The starting design is a 69-residue minibinder whose three helices and C-terminal loop sit against the strands and neighboring loops of a DUF4258 domain-containing protein from Ralstonia. None of these binders has been made or assayed, so all structures and outcomes are predictions.

Target sequence: MNKLITTIIFALLFIPQRHTMAAGKLVNEISATKKPERFKPNRVDNIVKKYITEGISKSTAKEILASEGFKVTEEETRQPIPDCPDCESSVVVGRYDHKPILSLVYDYGIAIEIGFRNGNVAVVRGWYVKNTY

Starting binder: MEALLEKYYDELERQAKTKTEEELDAYKEALLAEIAARHPELSEAERAEIRSALNFVLFQNFGHPGYLP

Structure prediction before any mutation:
């Protein structure tokens, strides 16, 4: 009896818990806005800017996005960043996709693009999108 | 307008299954040129809406927010 209970508890303690990030305040605030229509993303720059402040470092911006539950990548832009002709060609991208509990597909998503000048946040763009499949 | 968008969106989405990003972007531009030729009555705002909808296919398939307006 005690050895079986101890074994079960020990096995439960080895189950990874850090692979699922809870949605943060940024995601919740965007998700509370009007739902976007198909093909027509809603711009949410004003909300994202409350969390990703101009002038913070790239590493800080990436940490904030990750802590808010975004999948964070860094990529080279294929075209100039709007409103920042002197931005670095490298951008940080944050993606969050919502999956309803009983669904095999994501219904809504958030995309964030951050441009940098001299390694610091210079421009923030955000989109609330209706995913299509 | 909605029916036109849906037709060309579905066509581009179908092509996305077999094309690379570069190939799909070129196909998208060809569709936009075809739309401009076949529908000269479309306003500049309507043309921009169609371009944005087609760019959404590339965003959905390749993940780059730069495709979004």
């Amino acid at each position: 009896m005690n050895k079986l209970i101890t074994t079960i508890i020990f096995a439960l303690l080895f189950i990874p818990q850090r692979h699922t990030m809870a949605a943060g305040k940024l995601v919740n605030e965007i998700s509370a806005t009007k739902k976007p229509e198909r093909f027509k993303p809603n711009r949410v720059d004003n909300i994202v800017k409350k969390y990703i402040t101009e002038g913070i470092s790239k590493s800080t911006a990436k940490e904030i996005l990750a802590s808010e539950g975004f999948k964070v990548t860094e990529e080279e832009t294929r075209q100039p960043i709007p409103d920042c002709p002197d931005c670095e060609s490298s951008v940080v991208v944050g993606r969050y996709d919502h999956k309803p509990i009983l669904s095999l597909v994501y219904d809504y998503g958030i995309a964030i693009e951050i441009g940098f000048r001299n390694g610091n946040v210079a421009v923030v763009r955000g989109w609330y999108v209706k995913n299509t499949y | 307008m909605e029916a036109l968008l849906e037709k060309y969106y579905d066509e581009l989405e179908r092509q996305a299954k077999t094309k690379t990003e570069e190939e799909l972007d070129a196909y998208k531009e060809a569709l936009l040129a075809e739309i401009a030729a076949r529908h000269p009555e479309l306003s500049e705002a309507e043309r921009a809406e169609i371009r944005s909808a087609l760019n959404f296919v590339l965003f959905q398939n390749f993940g780059h927010p730069g495709y979004l307006p």

Binder Tyr9 in helix 1 and Ala53 in helix 3 rest on target Phe39, while Phe56 and Phe59, further along helix 3, cover target Val129 and its surroundings. The binder's C-terminal loop lays Pro65 and Leu68 against target Trp127. Binder Glu6, Glu21 and Glu49 form salt bridges with target Arg38, Arg78 and Lys40, respectively. This design is the first reference. Each variant mutates the current reference and replaces it only by ranking higher.

Glu2Lys, at the start of helix 1, ranks about level with the reference and is not kept. Neither side chain makes a lasting contact with the target, which may be why reversing the charge matters so little.

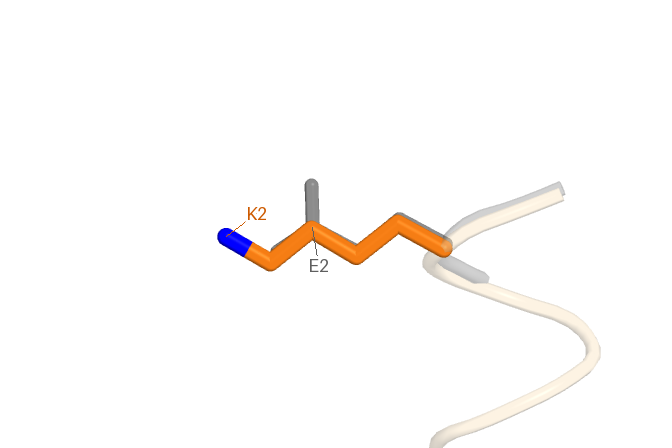
Glu2Lys, with the old side chain gray and the new one orange; target residues, blue in close-ups, are too distant to appear here. Throughout, dashed lines are the polar contacts of just the one model drawn; a bond that most other predictions lack is treated as absent in the text.

Leu5Ile, also in helix 1, ranks higher and becomes the reference. The leucine has no consistent partner, whereas isoleucine lies against target Phe39. The two are the same size, so the gain probably comes from shape, with the earlier branch placing nonpolar surface nearer the ring.

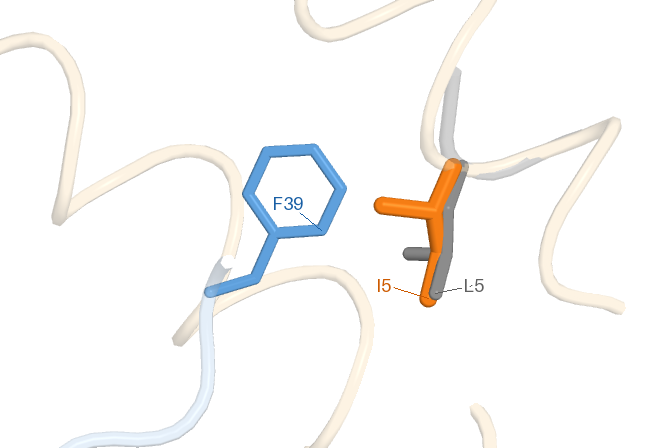
Leu5Ile beside target Phe39.

With Tyr9Phe in helix 1, the ranking is essentially unchanged, and tyrosine stays. Both rings contact target Phe39 and Thr132. Removing the hydroxyl removes a hydrogen bond to Thr132, which apparently contributes little in this setting.

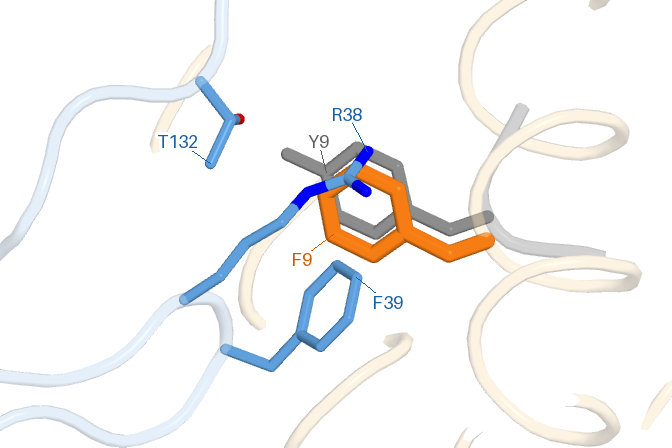
Tyr9Phe with target Arg38, Phe39 and Thr132.

Pro69Ala, at the C-terminus, ranks lower. The proline's backbone hydrogen-bonds to target Arg43 and Trp127, but alanine loses both bonds and only grazes target Arg125. Alanine offers the same backbone acceptors, so the likely cause is a shifted chain end, with a methyl group unable to make compensating contacts.

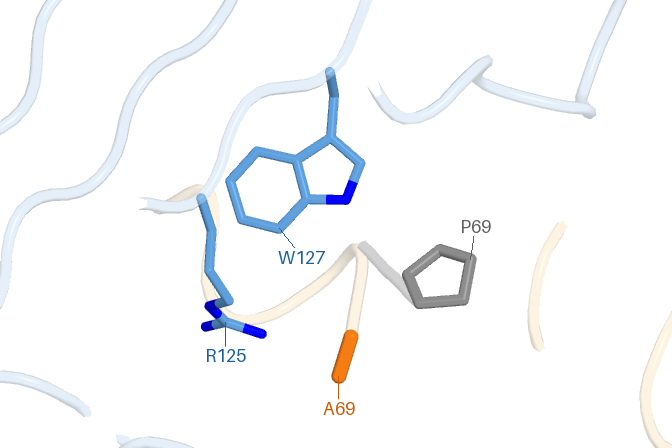
Pro69Ala with target Arg125 and Trp127.

Ile5Val/Ala53Ser alters helices 1 and 3, and the modelled interface deteriorates. Valine still reaches target Phe39, but serine hardly meets the ring that alanine rested on. Less hydrocarbon and an added hydroxyl plausibly make a poorer cover for an aromatic group, though either mutation could be responsible.

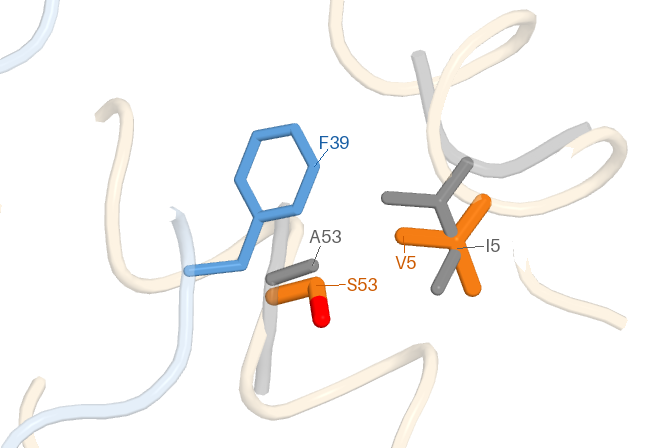
Ile5Val/Ala53Ser around target Phe39.

Tyr9Trp/Glu21Asp, in helices 1 and 2, ranks below the reference. Tryptophan stays against target Phe39 and Thr132 without the hydrogen bond, and aspartate preserves the salt bridge to target Arg78. Phenylalanine lost the same hydrogen bond harmlessly, so the contacts do not explain this decline.

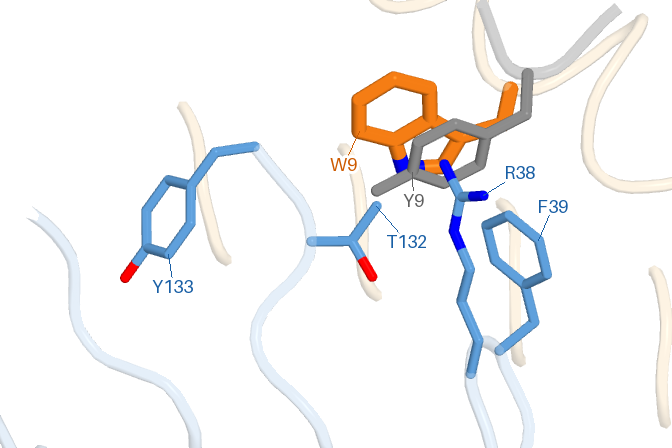
Tyr9Trp among target Arg38, Phe39, Thr132 and Tyr133.

Ile5Val/Leu68Ser, in helix 1 and the C-terminal loop, ranks far lower. In the reference, Ile5 meets target Phe39 and Leu68 meets target Trp127. The variant cannot be placed reliably on the target, so its contacts are unknown. A small polar serine would be expected to cover the indole poorly, but its effect is not separated from the valine's.

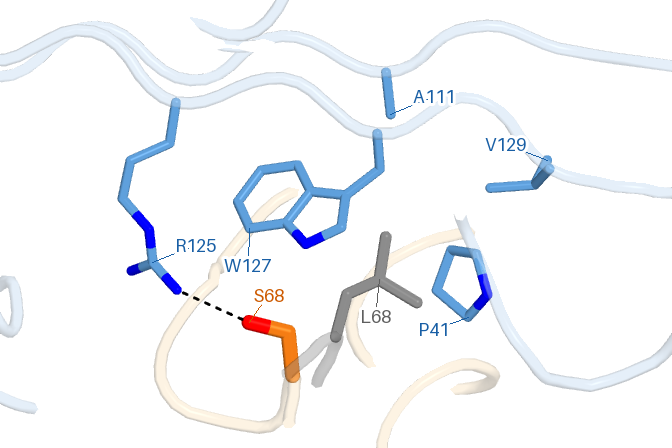
Leu68Ser with target Pro41, Ala111, Arg125, Trp127 and Val129.

Gln60Arg/Leu68Ile, in helix 3 and the loop, also ranks much lower. Before mutation, Gln60 lies against target Asn131 and Leu68 against target Trp127; afterwards, no trustworthy binding arrangement emerges. Arginine may be unwelcome on a surface already rich in positive charge, or isoleucine's branching may fit badly at position 68.

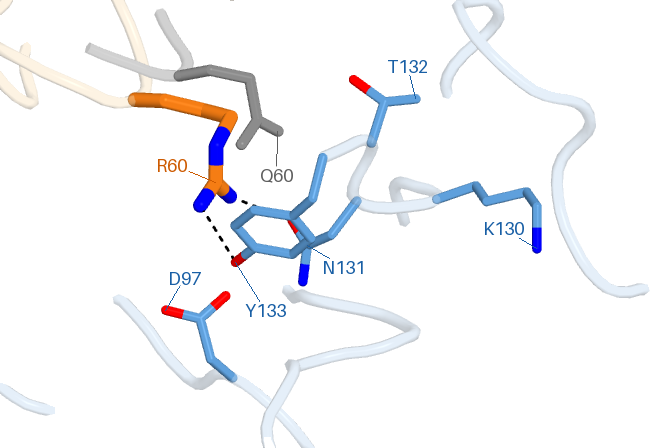
Gln60Arg near target Asp97, Lys130, Asn131, Thr132 and Tyr133.

With Glu6Gln/Leu68Met, in helix 1 and the loop, the modelled interface deteriorates sharply. The salt bridge from position 6 to target Arg38 becomes a hydrogen bond, and binder Asp10 loses its own bridge to that arginine. Methionine retains target Trp127 and adds target Pro41. Lost charge pairing is a plausible cause, although every variant that replaces Leu68 has fared very badly, so methionine may share the blame.

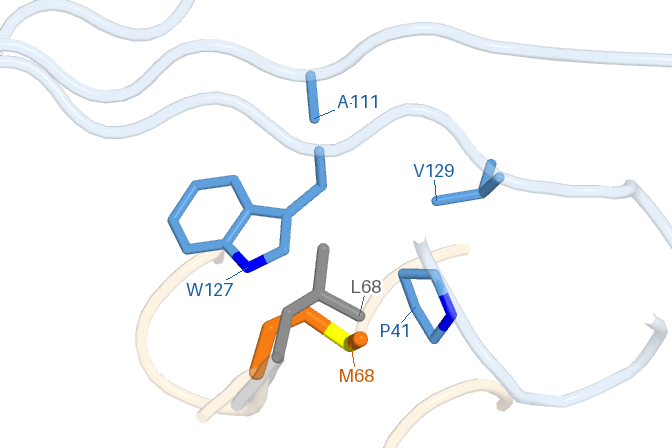
Leu68Met with target Pro41, Ala111, Trp127 and Val129.

Glu21Ile, in helix 2, ranks lower. Isoleucine still touches target Arg78 but cannot pair with its charge, and binder Glu22 takes over the salt bridge. The binder's loop gains contacts with target Ala111 and Gln79, while its Tyr9 and Asp10 lose their polar links to target Thr132 and Arg38. The rearrangement seems to cost more than it returns, and the reference still carries only Leu5Ile.

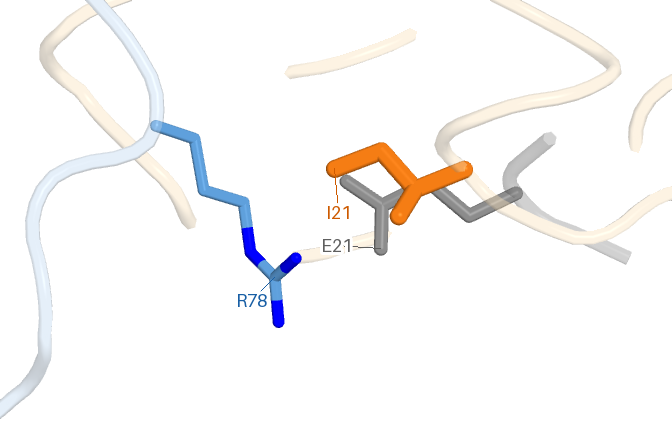
Glu21Ile beside target Arg78.

Pro65Phe/Gly66Gln changes adjacent loop residues, and the modelled interface improves. Phenylalanine keeps proline's contacts with target Val93, Glu113 and Trp127 and extends to Ala111 and Ile112. Glycine only skimmed target Glu113 and Arg125, whereas glutamine settles against target Gln79. Elsewhere, binder Glu13 gains a salt bridge to target Arg38, although binder Tyr9 leaves target Thr132. Fuller coverage of the largely nonpolar strand surface is a reasonable explanation, but the credit belongs to the pair, and both carry forward.

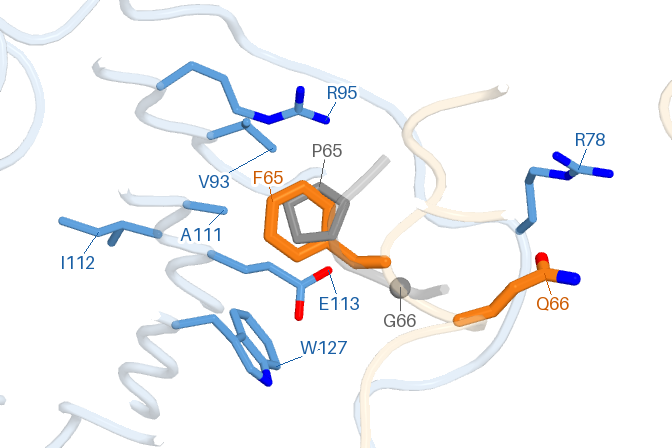
Pro65Phe/Gly66Gln with target Arg78, Val93, Arg95, Ala111, Ile112, Glu113 and Trp127.

Glu13Ser/Gln60Val, in helices 1 and 3, ranks lower than this new reference. Serine gives up glutamate's salt bridge to target Arg38 and its hydrogen bond to target Thr132. Valine cannot reproduce glutamine's hydrogen bond to the backbone of target Lys130, and merely brushes Thr132. Both replacements are shorter, suggesting that this edge of the interface needs long polar side chains.

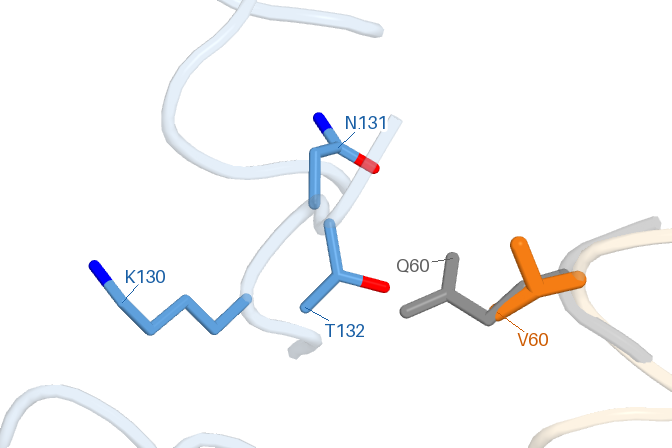
Gln60Val with target Lys130, Asn131 and Thr132.

Pro69Asn, at the end of the loop, ranks higher and joins the reference. The residue trades proline's contact with target Pro41 and backbone bonds to Arg43 and Trp127 for a place against target Pro82 and a hydrogen bond to Arg125. Binder Gln66 also reaches target Arg78, and binder Phe59 returns to target Ala111. Alanine, tried on an earlier reference, lost the same backbone bonds, so the difference may be that an amide can secure a new position.

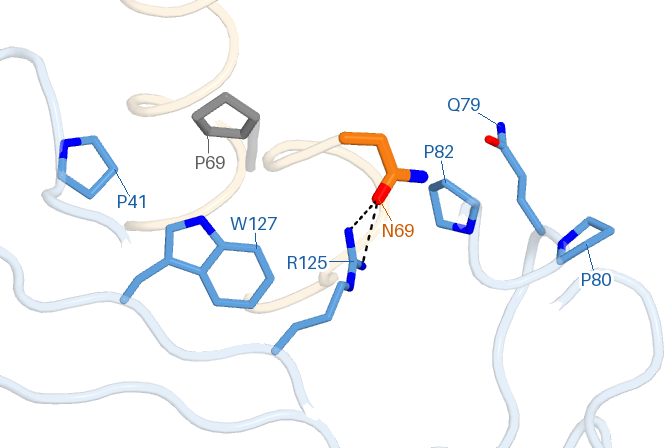
Pro69Asn among target Pro41, Gln79, Pro80, Pro82, Arg125 and Trp127.

Phe65Asn, within the loop, ranks far below the reference. Of the target patch beneath the phenyl ring, only Trp127 remains in contact. Binder Gln66 also loses target Gln79, and binder Asn69 loses target Pro82 and Arg125. This single mutation suggests that the ring both covers the strands and steadies the surrounding loop, jobs for which a small polar amide is poorly suited.

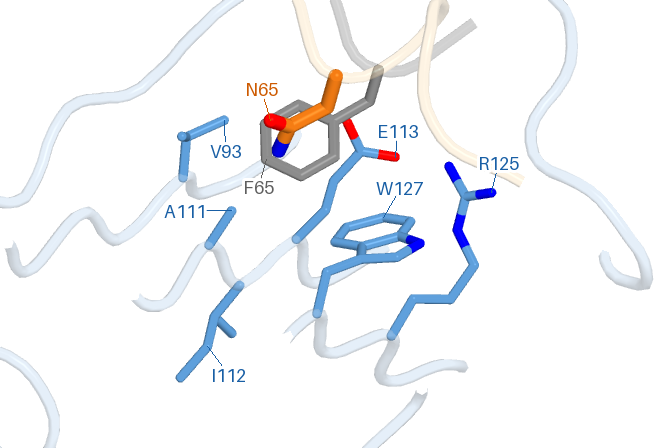
Phe65Asn with target Val93, Ala111, Ile112, Glu113, Arg125 and Trp127.

Under Glu2Arg/Phe59Met, in helices 1 and 3, the modelled interface deteriorates. Arginine turns a like-charge encounter with target Glu37 into a salt bridge. Methionine, however, gives up phenylalanine's contact with target Ala111 and scarcely reaches Arg95, while binder Phe65 slips off target Ile112. The lost packing may outweigh a peripheral charge pair, though neither mutation is examined alone.

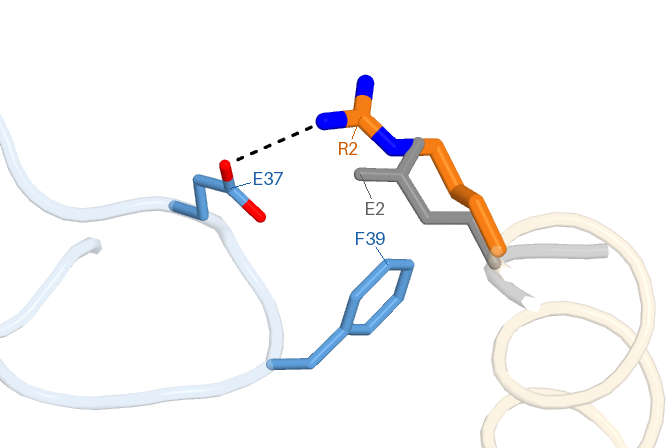
Glu2Arg with target Glu37 and Phe39.

Tyr9Phe/Gln66Asp, in helix 1 and the loop, ranks higher, and both mutations are kept. Phe9 retains target Arg38 and Phe39 and adds Thr132. Asp66 stays against target Arg78 and Gln79, now with a salt bridge to the arginine. Target Arg95 gains a hydrogen bond from the backbone of binder Gly63 and a contact with binder Phe65, while binder His64 loses its hydrogen bond to Arg78. The earlier neutrality of Tyr9Phe points toward the new charge pair, but that comparison used a different reference.

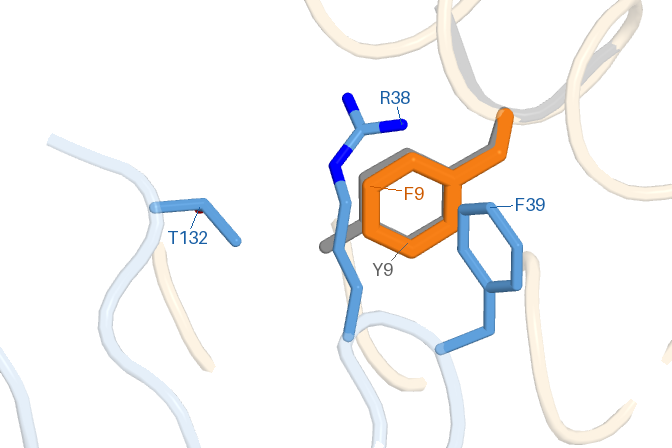
Tyr9Phe beside target Arg38, Phe39 and Thr132.

This variant is the best overall. It carries Leu5Ile/Tyr9Phe/Pro65Phe/Gly66Asp/Pro69Asn, ranks far higher than the starting design, and has a confidently predicted interface.

Final binder: MEALIEKYFDELERQAKTKTEEELDAYKEALLAEIAARHPELSEAERAEIRSALNFVLFQNFGHFDYLN

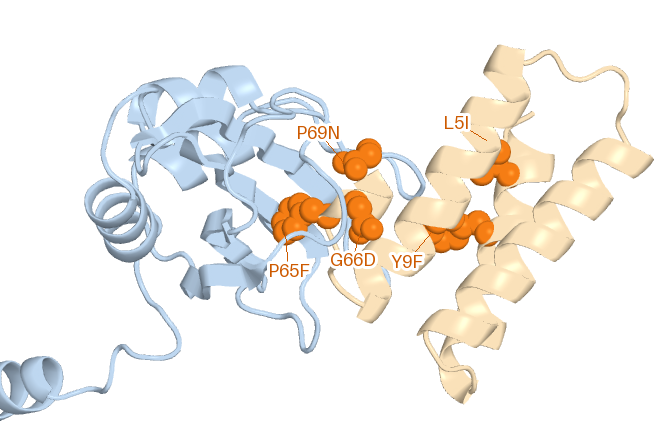
The whole final complex, with the target pale blue, the binder pale orange and the side chains that differ from the start as orange spheres.

The predictions favor a binder that covers two nonpolar areas of this target. On the strands around target Trp127, they favor a large hydrophobic ring at binder position 65, the most clearly supported preference, accompanied by Leu68 and Phe59. Around target Phe39, they favor isoleucine at binder position 5 and phenylalanine or tyrosine at 9, with the unvaried Phe56 alongside.

Around these areas, the favored side chains are acidic or polar. Binder Glu6, Asp10 and Glu13 pair with target Arg38, and binder Glu21 and Asp66 with target Arg78. Amides at binder positions 60 and 69 supply hydrogen bonds, the first to target Lys130 and Thr132 and the second to target Arg125.

Single mutations argue against a small polar residue at 65, a hydrophobic one at 21 and alanine at 69. Evidence from paired mutations is less certain, but it discourages replacing Leu68, Phe59 or Gln60, removing the acids of helix 1, enlarging position 9 to tryptophan, or making the cover over target Phe39 smaller or more polar.